Client: The target is a DUF2283 domain-containing protein from Frankiaceae, possibly just one domain of it: MRSLYDPDRDSLLIDLAGEGAEAAVSTEICDVYFKNGAVALLLDEDGKLLAVNIMGVGQVLPSGVAERWRE

The starting design is an 86-residue minibinder: MRARVEVKRKRGRIFAIYQLDDPSVLLMPQMALTEEEAREIIGEFAEEFGDAEVELEIDSSISAEDVVRELKKGGPKILSVRVVNN

Where does it sit?

Consultant: Its first two strands lie along the target stretch from V25 to F34, meeting exposed backbone and a hydrophobic patch of target I29, A38 and M55. A binder loop reaches target L13, A21 and E22. Every structure here, and every gain, loss or tie, is computed rather than measured.

Client: How would you categorise the binder mutations R11V and M31L: affinity-enhancing, affinity-reducing or affinity-neutral?

Consultant: Affinity-reducing, by prediction. Binder loop residue R11 forms a salt bridge with target D31, which valine cannot make, while M31 on strand 3 rests against target G37 and M55. The variant has no reliable modelled placement, and either mutation could be responsible.

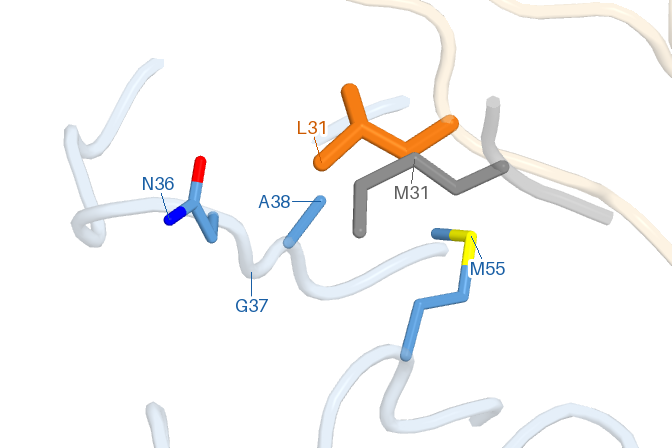
M31L beside target N36, G37, A38 and M55, with the old side chain gray, the new one orange and target residues blue. Only one of the repeated predictions is pictured each time, with dashes for its possible hydrogen bonds; some don't hold up in repeat predictions, and the text doesn't count them.

Client: Would you expect P29E with I41Q to destabilise the complex?

Consultant: Yes, severe destabilisation is predicted. Binder loop residue P29 sits against target T27 and N53, whereas binder I41, on helix 1, only grazes target R9. Trading a rigid ring for a charge may upset the loop, but the new contacts are too uncertain to tell.

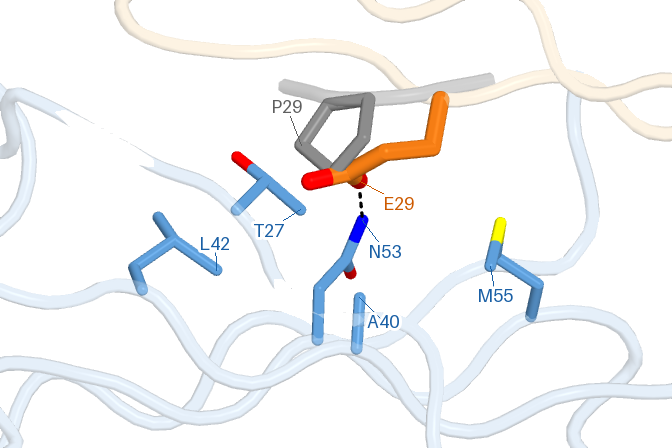
P29E with target T27, A40, N53 and M55.

Client: If F15L and Q30L were adopted, would they be worth keeping?

Consultant: No, predicted binding declines sharply, leaving no dependable pose. Binder F15, on strand 2, covers target I29, A38 and M55, and binder Q30, on strand 3, meets target R9. Leucine may underfill the aromatic ring's space, though its effect isn't isolated.

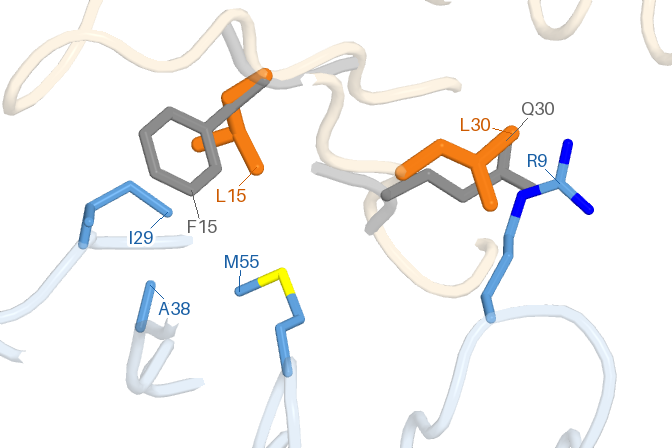
F15L and Q30L laid onto the earlier pose, with target R9, I29, A38 and M55.

Client: Is weaker binding predicted for R13K with V25I?

Consultant: No, better binding is predicted, and this becomes the working design. On binder strand 2, lysine keeps arginine's hydrogen bond to the backbone of target F34 and adds packing against target N36. Binder loop position 25 just brushes target E22 either way. The added contact may help, but the pair shares the credit.

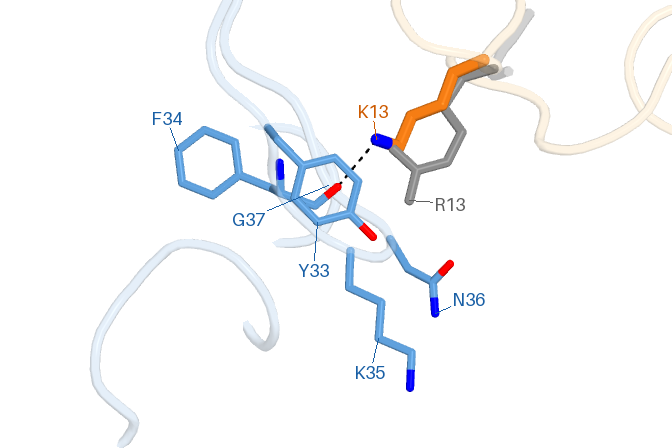
R13K with target Y33, F34, K35 and N36.

Client: Which category fits P29A with Q30R?

Consultant: Strongly affinity-reducing, as computed. Alanine gives up proline's packing against target T27 and N53, and arginine brings a positive charge near target R9. Binder L26 and M28 also lose target L13, suggesting a disturbed loop. New hydrogen bonds to the backbone of target A24 and V25 apparently don't compensate.

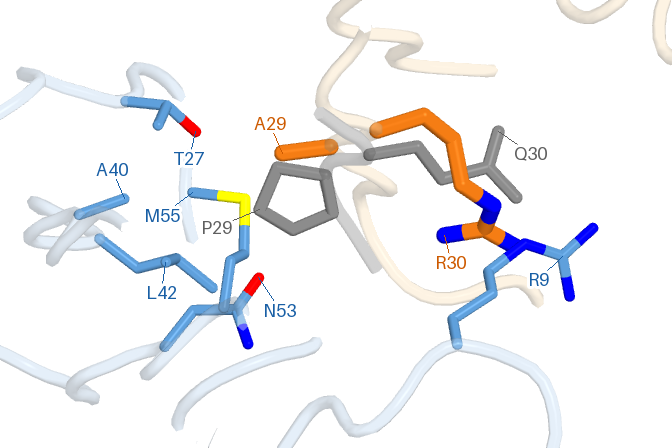
P29A and Q30R with target R9, T27, N53 and M55.

Client: Would Q19H with M28L destabilise the complex?

Consultant: No, it is predicted to be stabilised, so both join the working design. On binder strand 2, glutamine lies against target V25, whereas histidine spans target A24, V25 and S26 and hydrogen-bonds to T27. In the binder loop, leucine retains target L13 but drops methionine's contacts with S11 and L12.

Elsewhere, binder R4 gains a hydrogen bond to the target V25 backbone and binder I17 reaches target I29, while binder P29 and M31 lose some packing. A closer fit along the strands plausibly outweighs those losses.

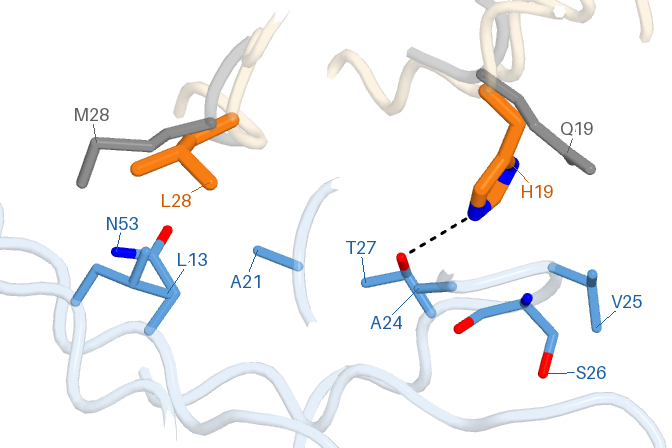
M28L and Q19H with target L13, A24, V25, S26 and T27.

Client: Would F15P and I17M be worth adopting?

Consultant: No, computed binding falls steeply, and no trustworthy arrangement emerges. These strand 2 residues together cover target T27, I29, A38 and M55. Proline removes both an aromatic ring and a backbone hydrogen-bond donor, so it may damage the strand as well as the packing.

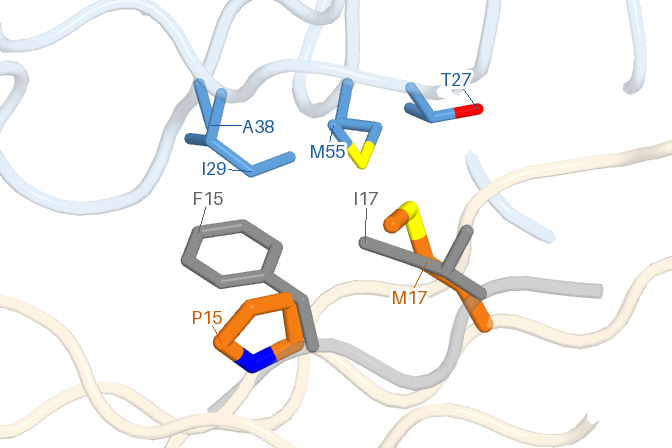
F15P and I17M laid onto the earlier pose, with target T27, I29, A38 and M55.

Client: Is a variant with K13R and L28Y expected to bind less well than the working design?

Consultant: Yes, much weaker binding is predicted. Arginine keeps the bond to target F34 but gives up N36. Tyrosine extends beyond target L13 to D6 and S11, while binder I17 loses target I29. Perhaps the bulky ring shifts the fit; touching more residues needn't mean fitting better.

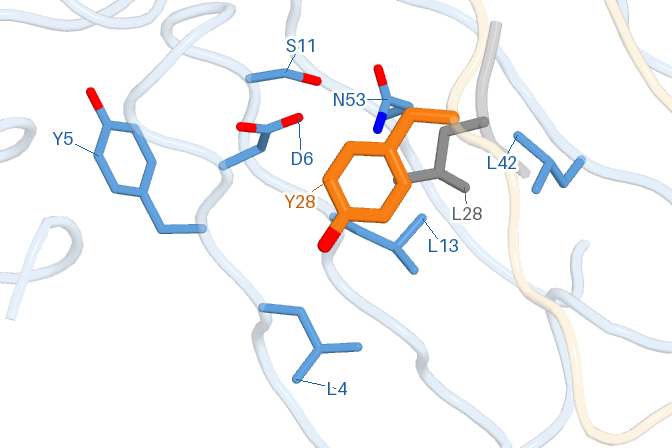
L28Y with target L4, D6, S11 and L13.

Client: How would you classify R11F with P29A?

Consultant: As affinity-reducing in the predictions. Phenylalanine still lies against target D31, V32 and Y33, but without the salt bridge. Binder position 29 touches the target only lightly before and after, yet its loop neighbours L26 and L28 change contacts. Lost charge pairing or lost loop stiffness could contribute.

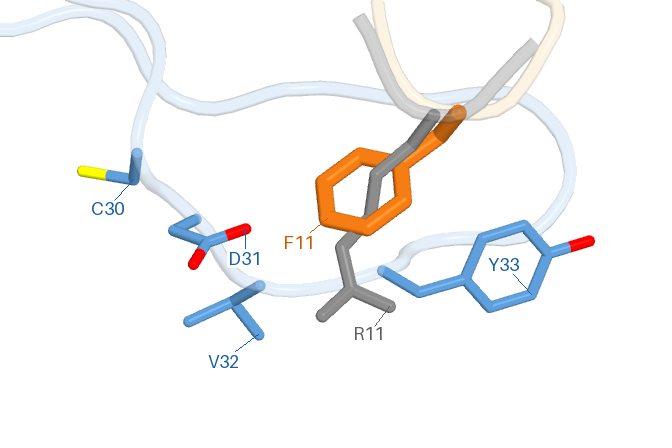
R11F with target D31, V32 and Y33.

Client: Do you expect D22S with L33S to make the complex less stable?

Consultant: No, predicted stability stays about the same. Both lie in binder loops. Position 22 has no persistent target contact with either residue, and L33S removes only a glancing touch on target N36, so there seems little to lose. Neither is carried forward.

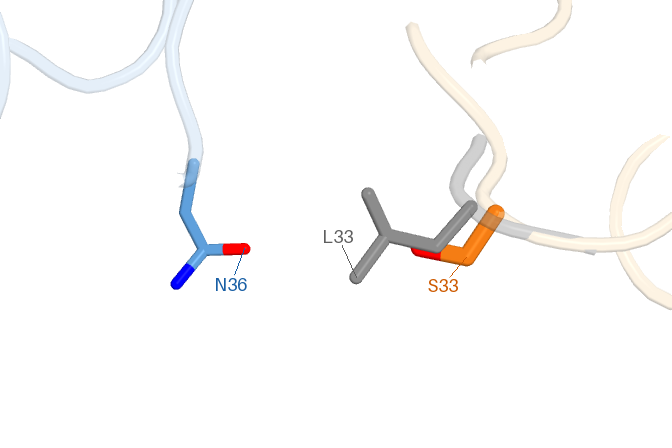
L33S with target N36.

Client: Is R11E alone worth keeping?

Consultant: Not especially; predicted binding barely changes, so arginine stays. Glutamate loses the salt bridge and the packing on target D31, V32 and Y33, and puts a negative charge beside D31. The contacts don't explain this tolerance, which cautions against blaming the earlier declines on that bridge.

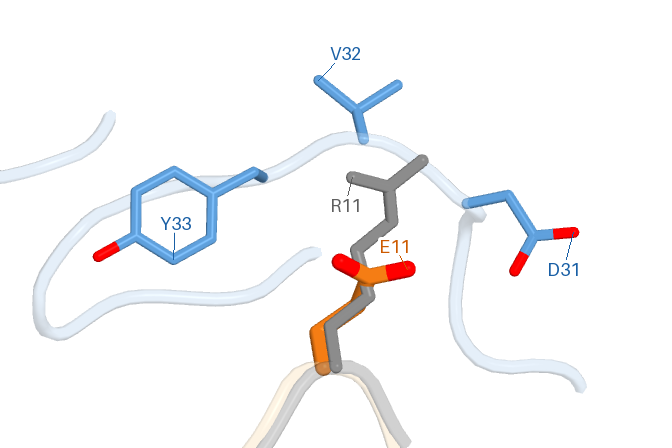
R11E with target D31, V32 and Y33.

Client: Is poorer binding expected with F15L and H19I?

Consultant: Yes, far poorer binding is predicted, with no convincing docked structure. The variant removes the ring covering target I29, A38 and M55, along with histidine's hydrogen bond to target T27. Both variants containing F15L fare badly, which suggests the ring matters, although each carries another mutation.

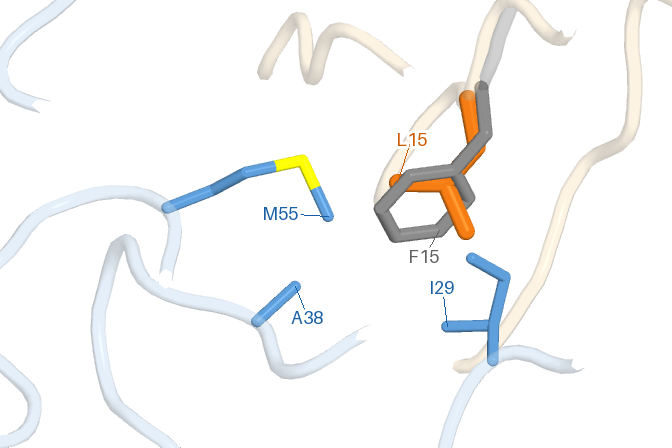
F15L with target I29, A38 and M55.

Client: Is R11K with M31L enhancing, reducing or neutral for affinity?

Consultant: Reducing, according to the prediction. Lysine preserves the salt bridge to target D31 but loses V32 and Y33. Leucine keeps target G37 and exchanges N36 for M55, while binder I17 comes off target I29. Since position 11 tolerates even charge reversal, M31L is the likelier cause, though that is an inference.

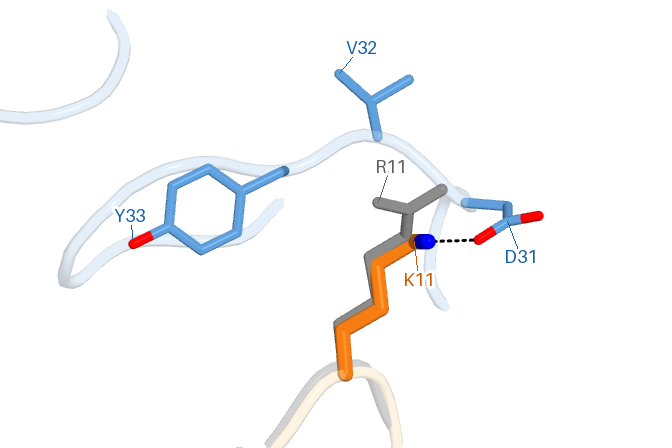
R11K with target D31, V32 and Y33.

Client: Would Q30Y destabilise the complex?

Consultant: No, its computed stability is essentially unchanged. Tyrosine leans on target R9 as glutamine does, and binder M31 regains target M55. The larger side chain seems to be accommodated without clear benefit, so the working design stands.

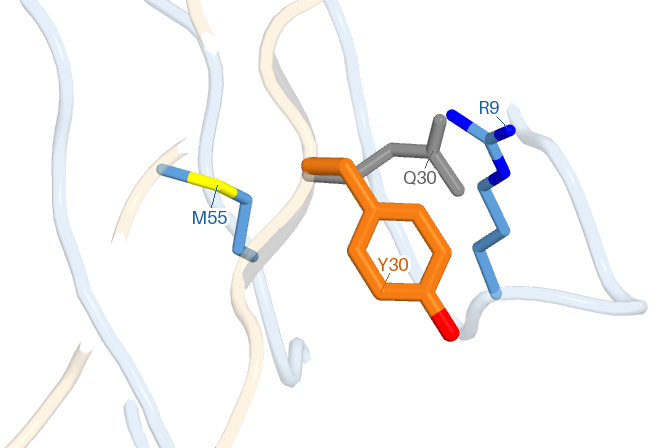
Q30Y with target R9 and M55.

Client: Would H19L together with Q30Y be worth taking forward?

Consultant: Not especially; modelled binding hardly moves, and neither is kept. Leucine holds target V25 and S26 but loses A24 and the hydrogen bond to T27, while tyrosine again meets target R9. Binder K8 gains a bond to the target T27 backbone, possibly compensating. Histidine's own bond thus appears dispensable here.

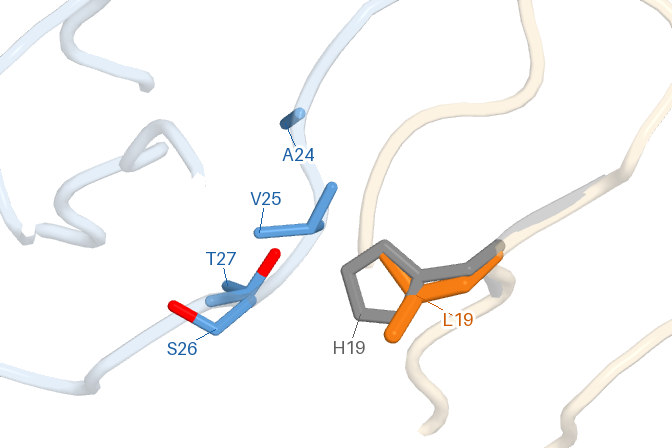
H19L with target A24, V25, S26 and T27.

Client: Would one expect L26I with M31A to bind less well than the working design?

Consultant: Yes, far weaker binding is predicted, and the binder shifts position. Its L26 lies against target A21 and E22, whereas isoleucine ends up against target T27, A40, N53 and M55. Alanine loses methionine's hold on target N36 and G37. The original residues may help seat the binder, but their roles can't be separated.

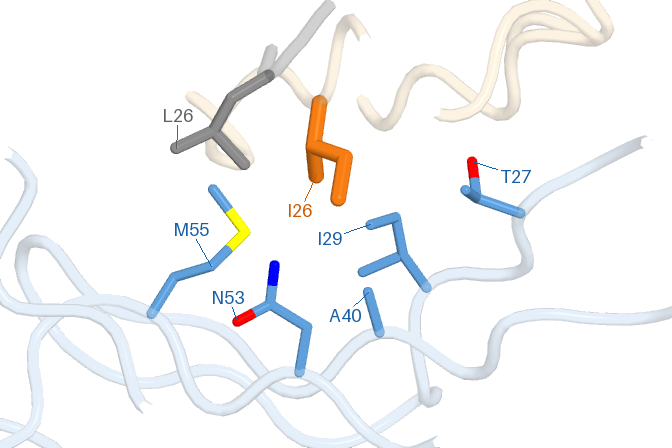
L26I, with the old binder laid onto the new pose, beside target T27, A40, N53 and M55.

Client: How do you categorise L26M with L28I?

Consultant: The predicted effect is affinity-reducing. Methionine keeps target A21 and E22 and adds L13, which binder position 28 touches before and after. Other contacts appear too, so the cause is unclear. Binder I17 does lose target I29 again, hinting that side-chain shape in this loop affects the strand's fit.

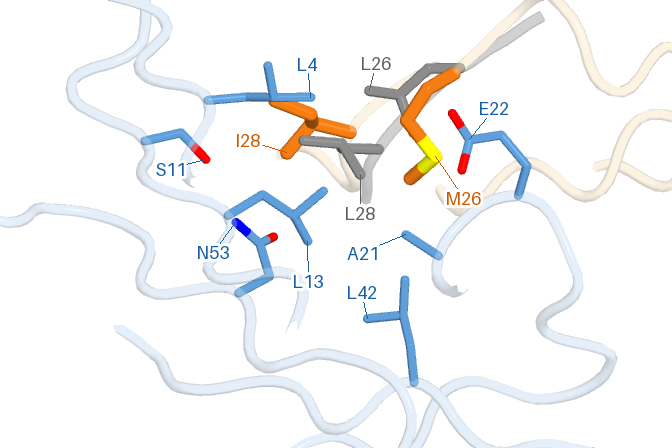
L26M and L28I with target L13, A21, E22 and L42.

Client: Is R4T with P29K likely to destabilise the complex?

Consultant: Yes, heavily, in the prediction, and the binder's placement becomes uncertain. Its R4, on strand 1, hydrogen-bonds to the target V25 backbone, which threonine may be too short to reach. Lysine brings length and charge where proline skims target T27, A40, N53 and M55. Either could be costly.

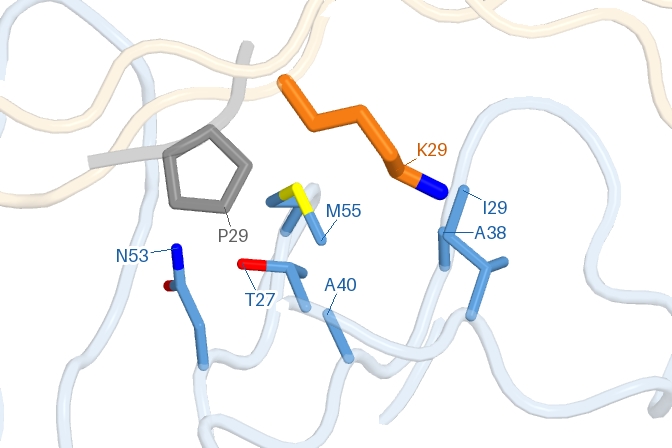
P29K with target T27, A40, N53 and M55.

Client: If Q30R were adopted alone, would it be worth keeping?

Consultant: Yes, predicted binding improves, and it enters the working design. Arginine lies against target R9 as glutamine does, now with like charges close together. Arginines can stack, but the contacts don't establish why this helps. It does point to P29A in the earlier pairing with Q30R, although the surrounding design differs.

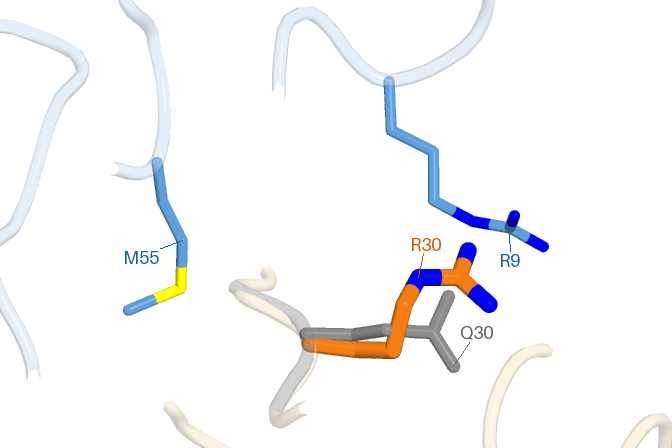
Q30R with target R9 and M55.

Client: Which design comes out best overall?

Consultant: The one carrying R13K, Q19H, V25I, M28L and Q30R. It has a confidently modelled interface and is predicted to bind far better than the starting design: MRARVEVKRKRGKIFAIYHLDDPSILLLPRMALTEEEAREIIGEFAEEFGDAEVELEIDSSISAEDVVRELKKGGPKILSVRVVNN

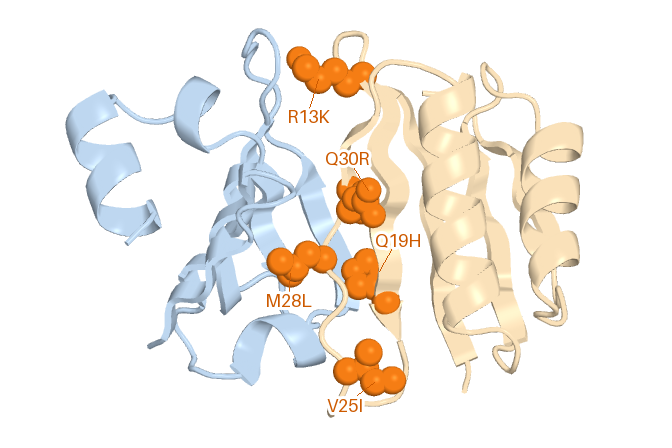
The final complex, with the target pale blue, the binder pale orange and side chains that differ from the start as orange spheres.

Client: So what does this target want from a binder?

Consultant: The predictions favor hydrophobic packing flanked by hydrogen bonds to the target backbone. Aromatic binder F15 covers target I29, A38 and M55, with branched binder I17 against target T27 and I29. The binder's long, basic R4, K10 and K13 bond to the backbone of target V25, I29 and F34 respectively, though K10 is never varied. Binder position 19 suits histidine, or apparently leucine, against target V25 and S26.

Further along the binder, they favor leucines at 26 and 28 near target L13, proline at 29, arginine at 30 beside target R9, and methionine at 31 against target G37. Avoid shrinking binder F15, replacing its P29 or M31, or putting a bulky ring at 28, bearing in mind that these warnings all come from paired mutations. Avoid judging by charge alone, too: the salt bridge to target D31 appears expendable, while arginine beside target R9 improves predicted binding.